Biochemist: The target is an Escherichia protein of the VirK/YbjX family: MADILCTPCGFDREGELMLILRFNGTDVTRLSFSFIRWQGDYVLFVGGLQGPARGESGPEIIRQATRACYGLFPRRVLCEALTVIARVCGLDTVVAVSEENHVFRQLRYFYQKRGRFVARYSECWKSVGGARRETGFYVLPVPLARKAVGDVCARKRAEYRRRNALLDSIAREIQVRTGSSVMAFGD

The starting nanobody, numbered sequentially along its chain, is: QVQLVESGGGLVQAGGSLKVSCAASGRLPPASLLAWFRQAPGKEREFVSGIEFFGYTKYADSVKGRFTISRDNTKNTVSLQMDSLKPEDTAVYYCAADRGLRTTISDEDGYYYWGQGTQVTVSS

Predicted complex (target, then binder):
């Protein structure tokens, strides 16, 4: 069974939070994020994305988790959860660093030292519809786009309905756990 | 729904200075790009200057060193201070804002909201 946890990050950065997708008790994907205040507004800042522990079973557990999520990649599921958290907290902006992000240089070095930067961060952000800025950071859409079920071939429509139902259930669970819309995650 | 309104245009002598401002009538997300474009009679609209969320700025080569863009999110405004003006700076100046996705600062096609423009005329 796939579960999503939100917890203080187990790495040594204070105030950072982590979303973990767990499948059959095993951590498959981890997404680290922070609330950053900028010019009187808060944004969610994604600084880390990690796969499962190294080993031969890593690709297989990712494949199994993806199958259990009706073809949704674990990283896509966690990005969805993050954008729901942003909206529940009243935020409309999620930003993510890339390998080349000069604006977030201090934070980038921090995450690199902790092994949180994956060499293909940019491909991940592009795959969820992220817009790259000239400084190298990405702005993620809030909410993330979904493929309309009517644009899917008839054979795949049941799977896409299940994908959307899963994503909707994640949104409901986050709303329940955070309470009213005034509850800010990480406050 | 965001509306952009420019102000501060006018007539100025070459070598002079002028400040144009743009006020937004709705919330612009922090990640929005804000930019100034200009269009002289008979010419295509061209990029002048832009500013990103974290303060990164970009300038067209023709104005670099003379123009300064600034952004005040508390007043929901973007401004362009234009110094050492030349007659070739004569144009209608347009304020633009994007919706936050798939845009470079200088790419006109990425901007969704546009003001109606303010005329700047530099006499020789």
């Amino acid at each position: 069974m796939a579960d999503i946890l939100c917890t203080p990050c187990g790495f040594d950065r204070e105030g950072e939070l982590m979303l973990i997708l767990r499948f059959n008790g095993t951590d498959v994907t981890r997404l680290s994020f922070s609330f950053i205040r900028w010019q009187g507004d808060y944004v969610l800042f994604v600084g880390g994305l990690q796969g499962p522990a190294r080993g031969e079973s890593g690709p297989e557990i990712i494949r199994q988790a993806t199958r259990a999520c009706y073809g949704l990649f674990p990283r896509r599921v966690l990005c969805e959860a993050l954008t729901v958290i942003a909206r529940v907290c009243g935020l409309d902006t999620v930003v993510a660093v890339s390998e080349e992000n000069h604006v977030f240089r201090q934070l980038r070095y921090f995450y690199q030292k902790r092994g949180r930067f994956v060499a293909r961060y940019s491909e991940c952000w592009k795959s969820v519809g992220g817009a790259r800025r000239e400084t190298g950071f990405y702005v993620l859409p809030v909410p993330l786009a979904r493929k309309a079920v009517g644009d899917v071939c008839a054979r795949k429509r049941a799977e896409y309905r299940r994908r959307n139902a899963l994503l909707d259930s994640i949104a409901r669970e986050i709303q329940v756990r955070t309470g009213s819309s005034v509850m800010a995650f990480g406050d | 729904q965001v509306q952009l309104v420019e102000s501060g245009g006018g007539l100025v002598q070459a070598g002079g200075s002028l400040k144009v401002s743009c006020a937004a009538s709705g919330r612009l997300p922090p990640a929005s790009l804000l930019a100034w474009f200009r269009q002289a009679p008979g010419k295509e609209r061209e990029f002048v200057s832009g500013i990103e969320f974290f303060g990164y700025t970009k300038y067209a080569d023709s104005v670099k060193g003379r123009f300064t863009i600034s952004r005040d999110n508390t007043k929901n405004t973007v401004s362009l201070q234009m110094d050492s003006l030349k007659p070739e700076d004569t144009a209608v100046y347009y304020c633009a804002a994007d919706r936050g996705l798939r845009t470079t600062i200088s790419d006109e096609d990425g901007y969704y909201y546009w003001g109606q423009g303010t005329q700047v005329t530099v006499s020789s």

Structural biologist: All structures and binding changes here are computed by a model that scores predicted interfaces, and none is measured.

Biochemist: What does the first trial, G100R in the nanobody's CDR3, do?

Structural biologist: It scores below the starting design. The glycine's backbone hydrogen-bonds to target R133, whereas the variant cannot be placed reliably. A bulky, positive side chain may be unwelcome beside that arginine.

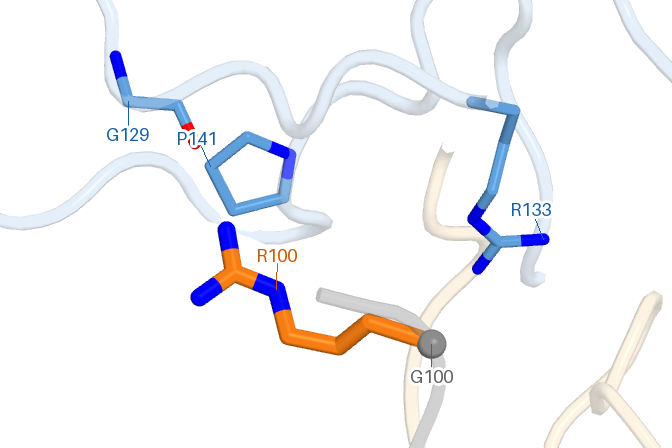
G100R is overlaid on the earlier pose, with the old side chain gray, the new one orange and target G129, R133 and P141 blue. Each close-up shows one of several predicted models, with close polar atoms joined by dashes; the description keeps to bonds found in a majority of the models.

Biochemist: And A31G, in CDR1?

Structural biologist: That is expected to be a weaker binder. The alanine rests against target V139 and hydrogen-bonds to R133 through its backbone. The variant's position is uncertain, but losing the methyl group could remove a snug contact and loosen the loop.

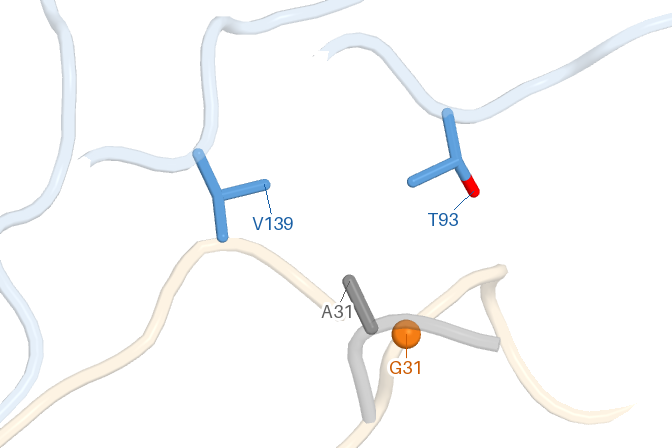
A31G is superimposed on the earlier pose beside target T93 and V139.

Biochemist: How does Y56L in CDR2 fare?

Structural biologist: It scores below the start, which remains the running best. The tyrosine lies against target T135, and no dependable arrangement emerges with leucine. Perhaps a branched side chain cannot replace the flat ring.

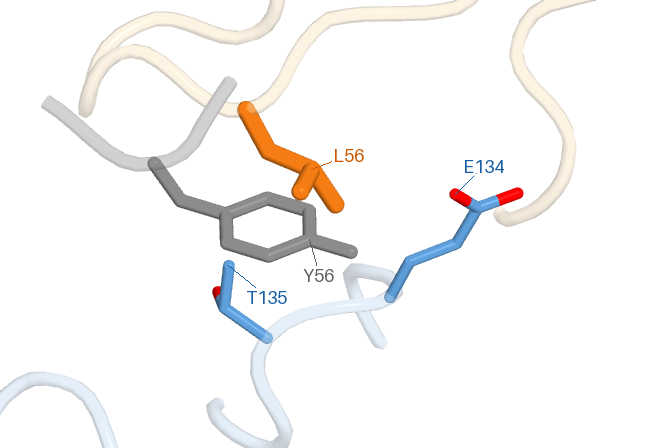
Y56L is shown with target E134 and T135.

Biochemist: What about Y56Q at the same position?

Structural biologist: It too is expected to be a weaker binder, with no clear placement. Neither a nonpolar nor a polar substitute matches tyrosine, which suggests that the ring's shape matters against target T135.

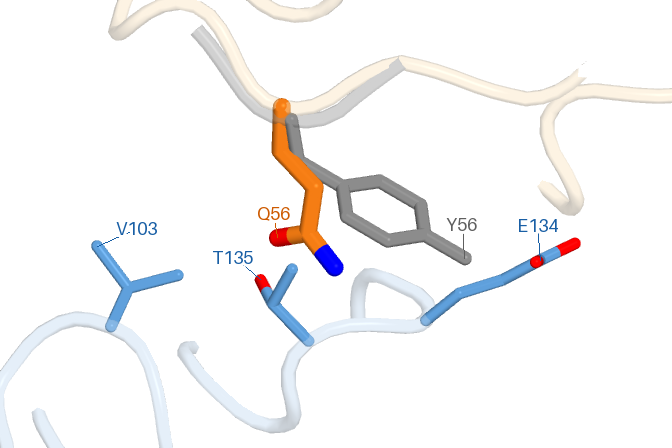
Y56Q is laid over the earlier pose near target V103, E134 and T135.

Biochemist: Next is K58Y, also in CDR2.

Structural biologist: The variant scores below the running best. Lysine forms a salt bridge with target E134, which neutral tyrosine cannot do. That is a plausible cause, though the new complex is too uncertain to confirm it.

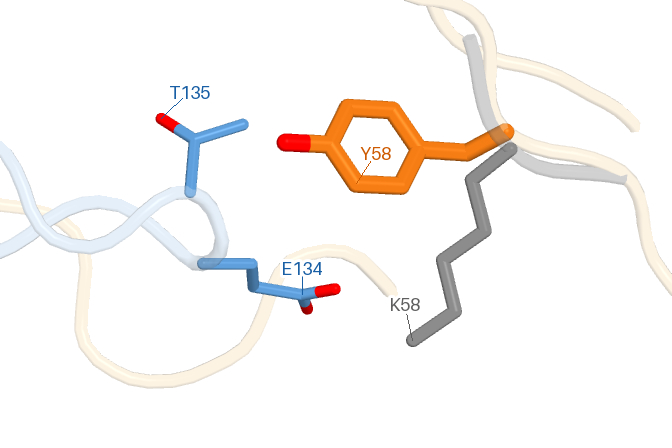
K58Y appears on the earlier pose with target E134 and T135.

Biochemist: What happens with D98T in CDR3?

Structural biologist: We expect a weaker binder. The aspartate pairs with target R133, and threonine is uncharged. The model settles on no binding geometry, so blaming the missing salt bridge is an inference.

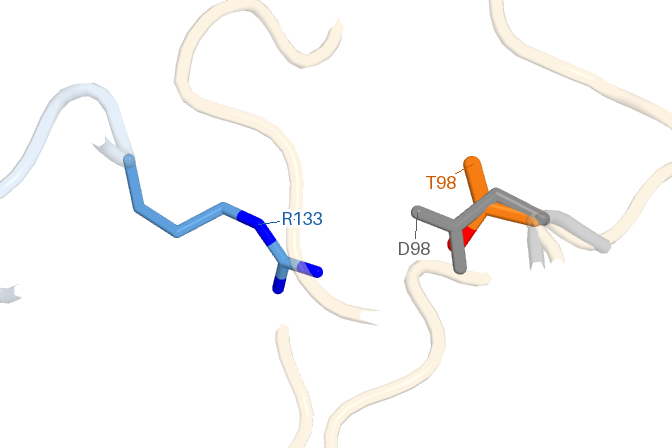
D98T is overlaid on the earlier pose next to target R133.

Biochemist: Suppose R27S in CDR1 is combined with G100A.

Structural biologist: The pair scores below the running best and has no trustworthy placement. Serine cannot reproduce the arginine's salt bridges to target D41 and D92, while alanine might strain the backbone that bonds to target R133. Either could be responsible.

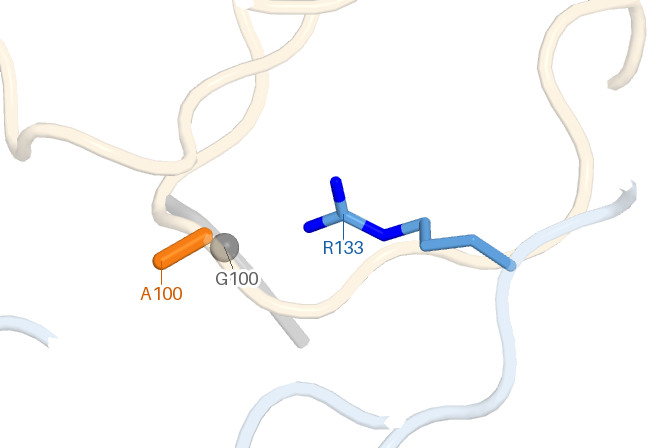
G100A is superimposed on the earlier pose beside target R133.

Biochemist: And R27N alone?

Structural biologist: That is expected to be a weaker binder, and its orientation is unresolved. Asparagine is shorter and neutral, so target D41 and D92 probably want the arginine's reach and charge. A loss here could also account for the previous trial, leaving G100A's effect unknown.

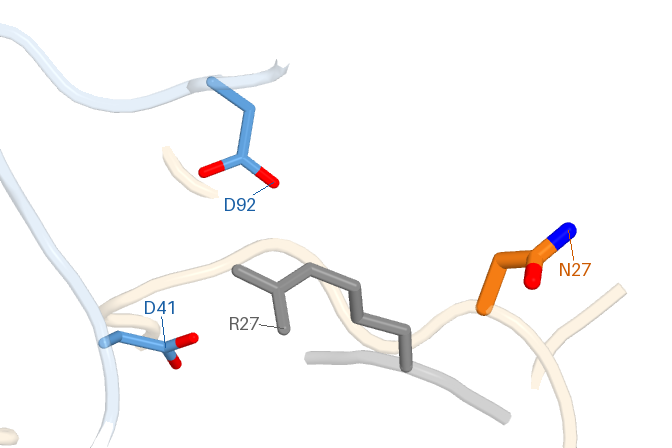
R27N is laid over the earlier pose with target D41 and D92.

Biochemist: What about K58R together with I105V in CDR3?

Structural biologist: They score below the running best. The lysine pairs with target E134, which the isoleucine only grazes. Both mutations are conservative and the charge is kept, yet the variant has no convincing fit. The contacts don't explain this one.

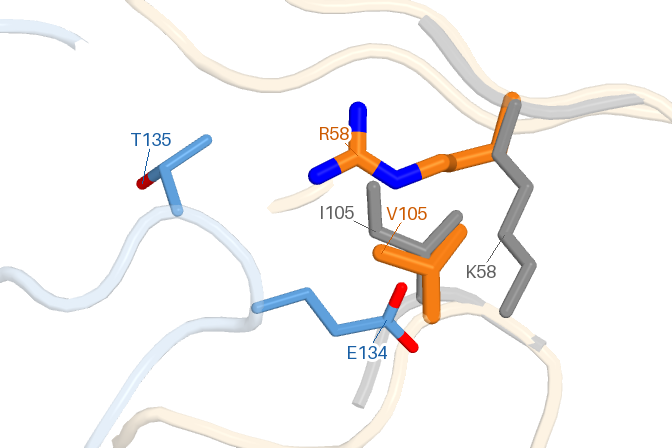
K58R and I105V appear on the earlier pose near target E134 and T135.

Biochemist: Then comes L33Q in CDR1, with T103D in CDR3.

Structural biologist: This combination is expected to be a weaker binder. The leucine leans on target R133, and the threonine brushes R132 and R133. An aspartate near arginines sounds attractive, but no reliable complex results. Glutamine may give up useful nonpolar contact, although the two effects can't be separated.

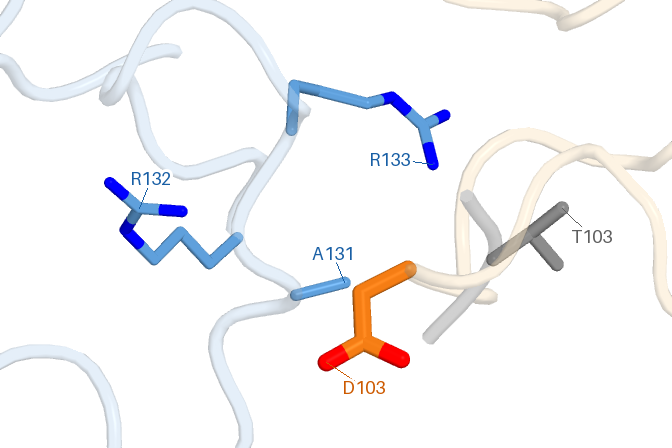
T103D is shown with target A131, R132 and R133.

Biochemist: How do P30V and L33Y, both in CDR1, fare?

Structural biologist: They score above the start and become the running best. Valine keeps proline's contact with target D41 and V43, and trades side-on contact with T93 for backbone hydrogen bonds to D92 and T93. Unlike proline, it has a backbone NH to donate. Tyrosine still lies along target R133, and adds hydrogen bonds to it and to the backbone of E134.

Nearby, binder E52 swaps its hydrogen bond to target T135 for a salt bridge with R133 and contact with F137. Binder Y56 meets target E134, while binder D98 loses its salt bridge. The added hydrogen bonds may explain the gain, but neither mutation can claim it alone.

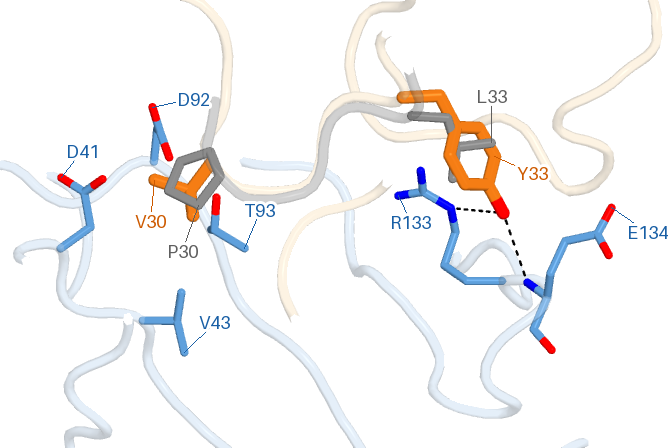
P30V and L33Y are shown with target D41, V43, D92, T93, R133 and E134.

Biochemist: On that background, what do E52Q in CDR2 and I105N do?

Structural biologist: The result is expected to be a much weaker binder. The glutamate sits against target R133 and F137, pairing with the arginine. The isoleucine by now rests on target E134 and bonds to it through its backbone. With no credible model of the variant, the lost charge and the lost nonpolar surface are both suspects.

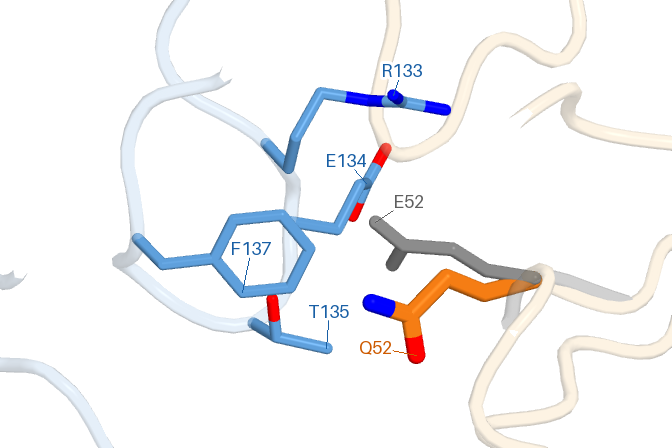
E52Q is overlaid on the earlier pose among target R133, E134, T135 and F137.

Biochemist: What about F53L in CDR2?

Structural biologist: It scores far above the running best and takes its place. Phenylalanine presses against target W38, whereas leucine only skims W38, V43, V95 and F137. Binder E52 gives up its salt bridge with target R133, settles against E134 and hydrogen-bonds to the backbone of E134 and T135. Binder Y33 and Y56 lose hydrogen bonds to target R133 and E134, respectively. My inference is that the smaller side chain lets CDR2 seat better, since its own contacts hardly explain the gain.

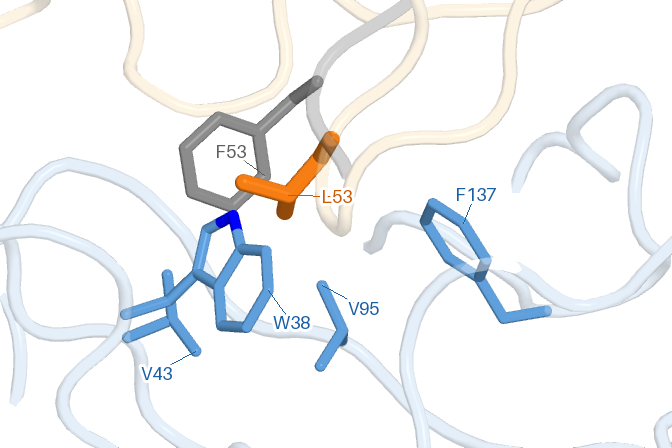
F53L is shown amid target W38, V43, V95 and F137.

Biochemist: Now G100R is paired with I105D.

Structural biologist: That variant scores far below the running best, and its placement is unclear. The original residues make backbone hydrogen bonds to target R133 and E134, respectively, and the isoleucine also lies against E134. Each mutation could put like charges together. G100R is unfavorable alone in the starting design, but its share here is unknown.

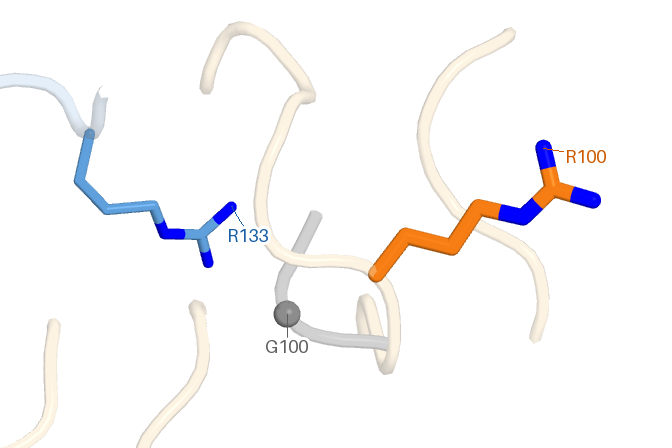
G100R is superimposed on the earlier pose next to target R133.

Biochemist: And R102G, in CDR3?

Structural biologist: It is expected to be a stronger binder, so it is carried forward. The arginine makes only glancing contact with target A131 and R133, while glycine forms a backbone hydrogen bond to R133. Removing a positive charge and freeing the backbone may let the loop approach more closely.

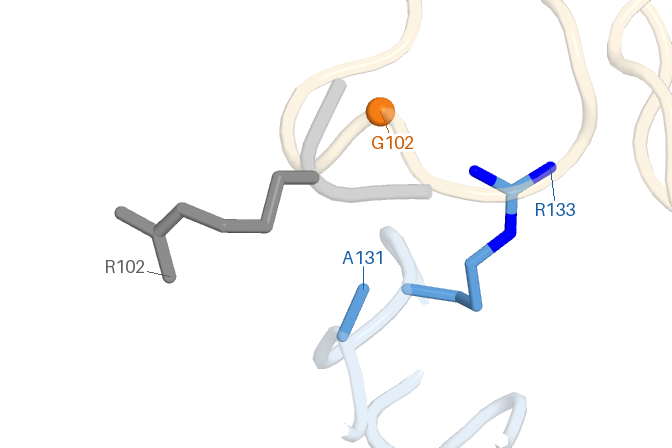
R102G is shown beside target A131 and R133.

Biochemist: What follows from G55R in CDR2 plus T103G in CDR3?

Structural biologist: Together they score far below the running best. Glycine 55 scarcely reaches target W38, whereas arginine lies against it. The threonine hydrogen-bonds to the backbone of target R132 and E134, and its replacement only brushes them.

Binder L53 gains contact with target W38 and F137, and binder Y33 with E134. However, binder V30 loses its bond to target D92, and binder E52 loses its packing and backbone bond at T135. This trial alone can't apportion the damage.

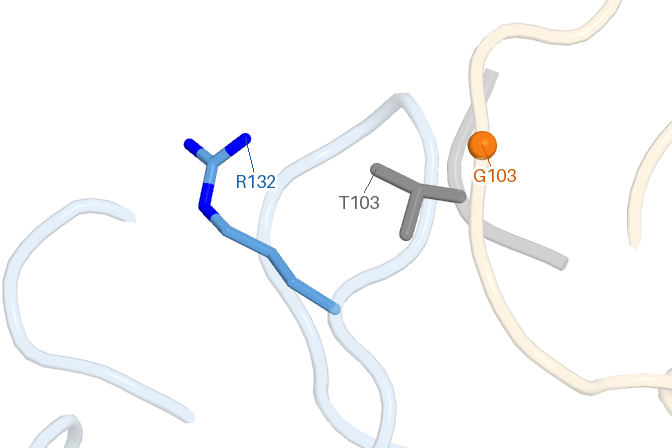
T103G is shown with target R132.

Biochemist: What does T103G do by itself?

Structural biologist: It scores about level with the running best, which stays in place. The threonine's bonds to target R132 and E134 give way to faint contacts with R132 through E134, so those bonds appear dispensable here.

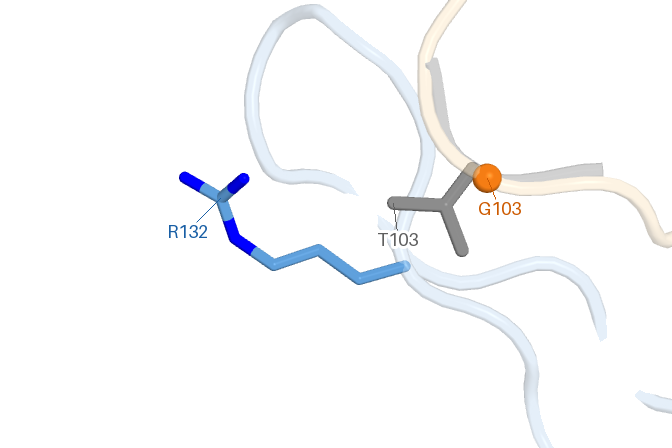
T103G appears next to target R132.

Biochemist: And G55R by itself?

Structural biologist: That is expected to be a much weaker binder, so this mutation can account for the pair's decline. Arginine again lies against target W38, and binder L53 closes on W38 and F137. Meanwhile binder E52 loses its bonds to the backbone of target E134 and T135, and binder T103 loses its bond to E134. The added bulk, or the loss of glycine's flexibility, seems to shift CDR2 out of position.

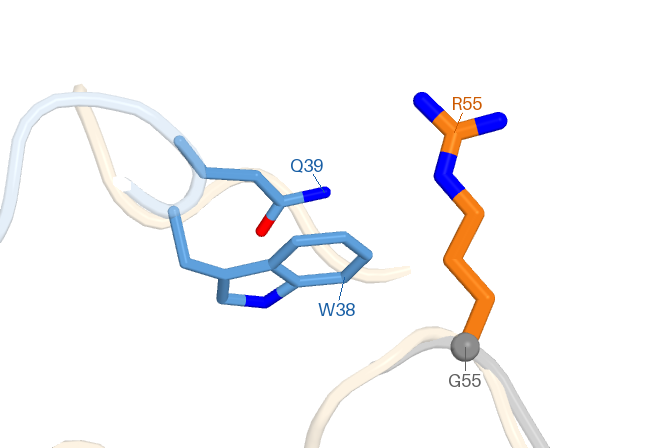
G55R is shown with target W38 and Q39.

Biochemist: Which design is best overall?

Structural biologist: The one carrying P30V, L33Y, F53L and R102G. It is expected to be a much stronger binder than the start, although its predicted interface is only moderately confident.

Its sequence is: QVQLVESGGGLVQAGGSLKVSCAASGRLPVASYLAWFRQAPGKEREFVSGIELFGYTKYADSVKGRFTISRDNTKNTVSLQMDSLKPEDTAVYYCAADRGLGTTISDEDGYYYWGQGTQVTVSS

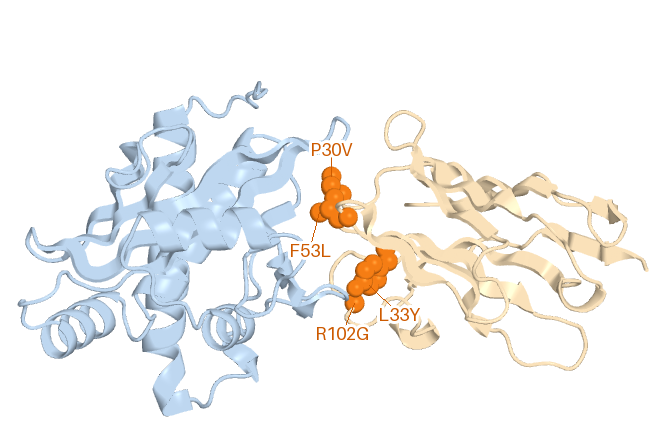
The whole final complex has the target in pale blue, the binder in pale orange and the side chains that differ from the start as orange spheres.

Biochemist: So what does this target want from a binder?

Structural biologist: The predictions favor close, hydrogen-bonded contact with target R132 through T135. Target R133 takes backbone bonds from binder A31, G100 and G102, lies against binder Y33, and pairs with binder D98 again in the final model. Target E134 pairs with binder K58, while binder E52 bonds to the backbone of E134 and T135, and the ring of binder Y56 covers both. At the target's acidic patch around D92, the predictions favor arginine at binder position 27, with V30 bonding through its backbone.

Nonpolar contacts complete the modelled interface. Binder F54 sits among target W38, V103, F104 and F137, and binder L101 against target A131, V139 and P141, though no trial varies either. Leucine is preferred over phenylalanine at binder position 53.

Within the binder, the predictions argue against arginine in place of glycine at 55, 100 or 102, against removing the charges at 27, 58 or 98, and against giving up the methyl at 31 or the ring at 56. Changes at 52 and 105 warrant caution, although they appear only in paired mutations. Extra contact with target W38 seems a poor trade when it costs the hydrogen bonds to E134 and T135.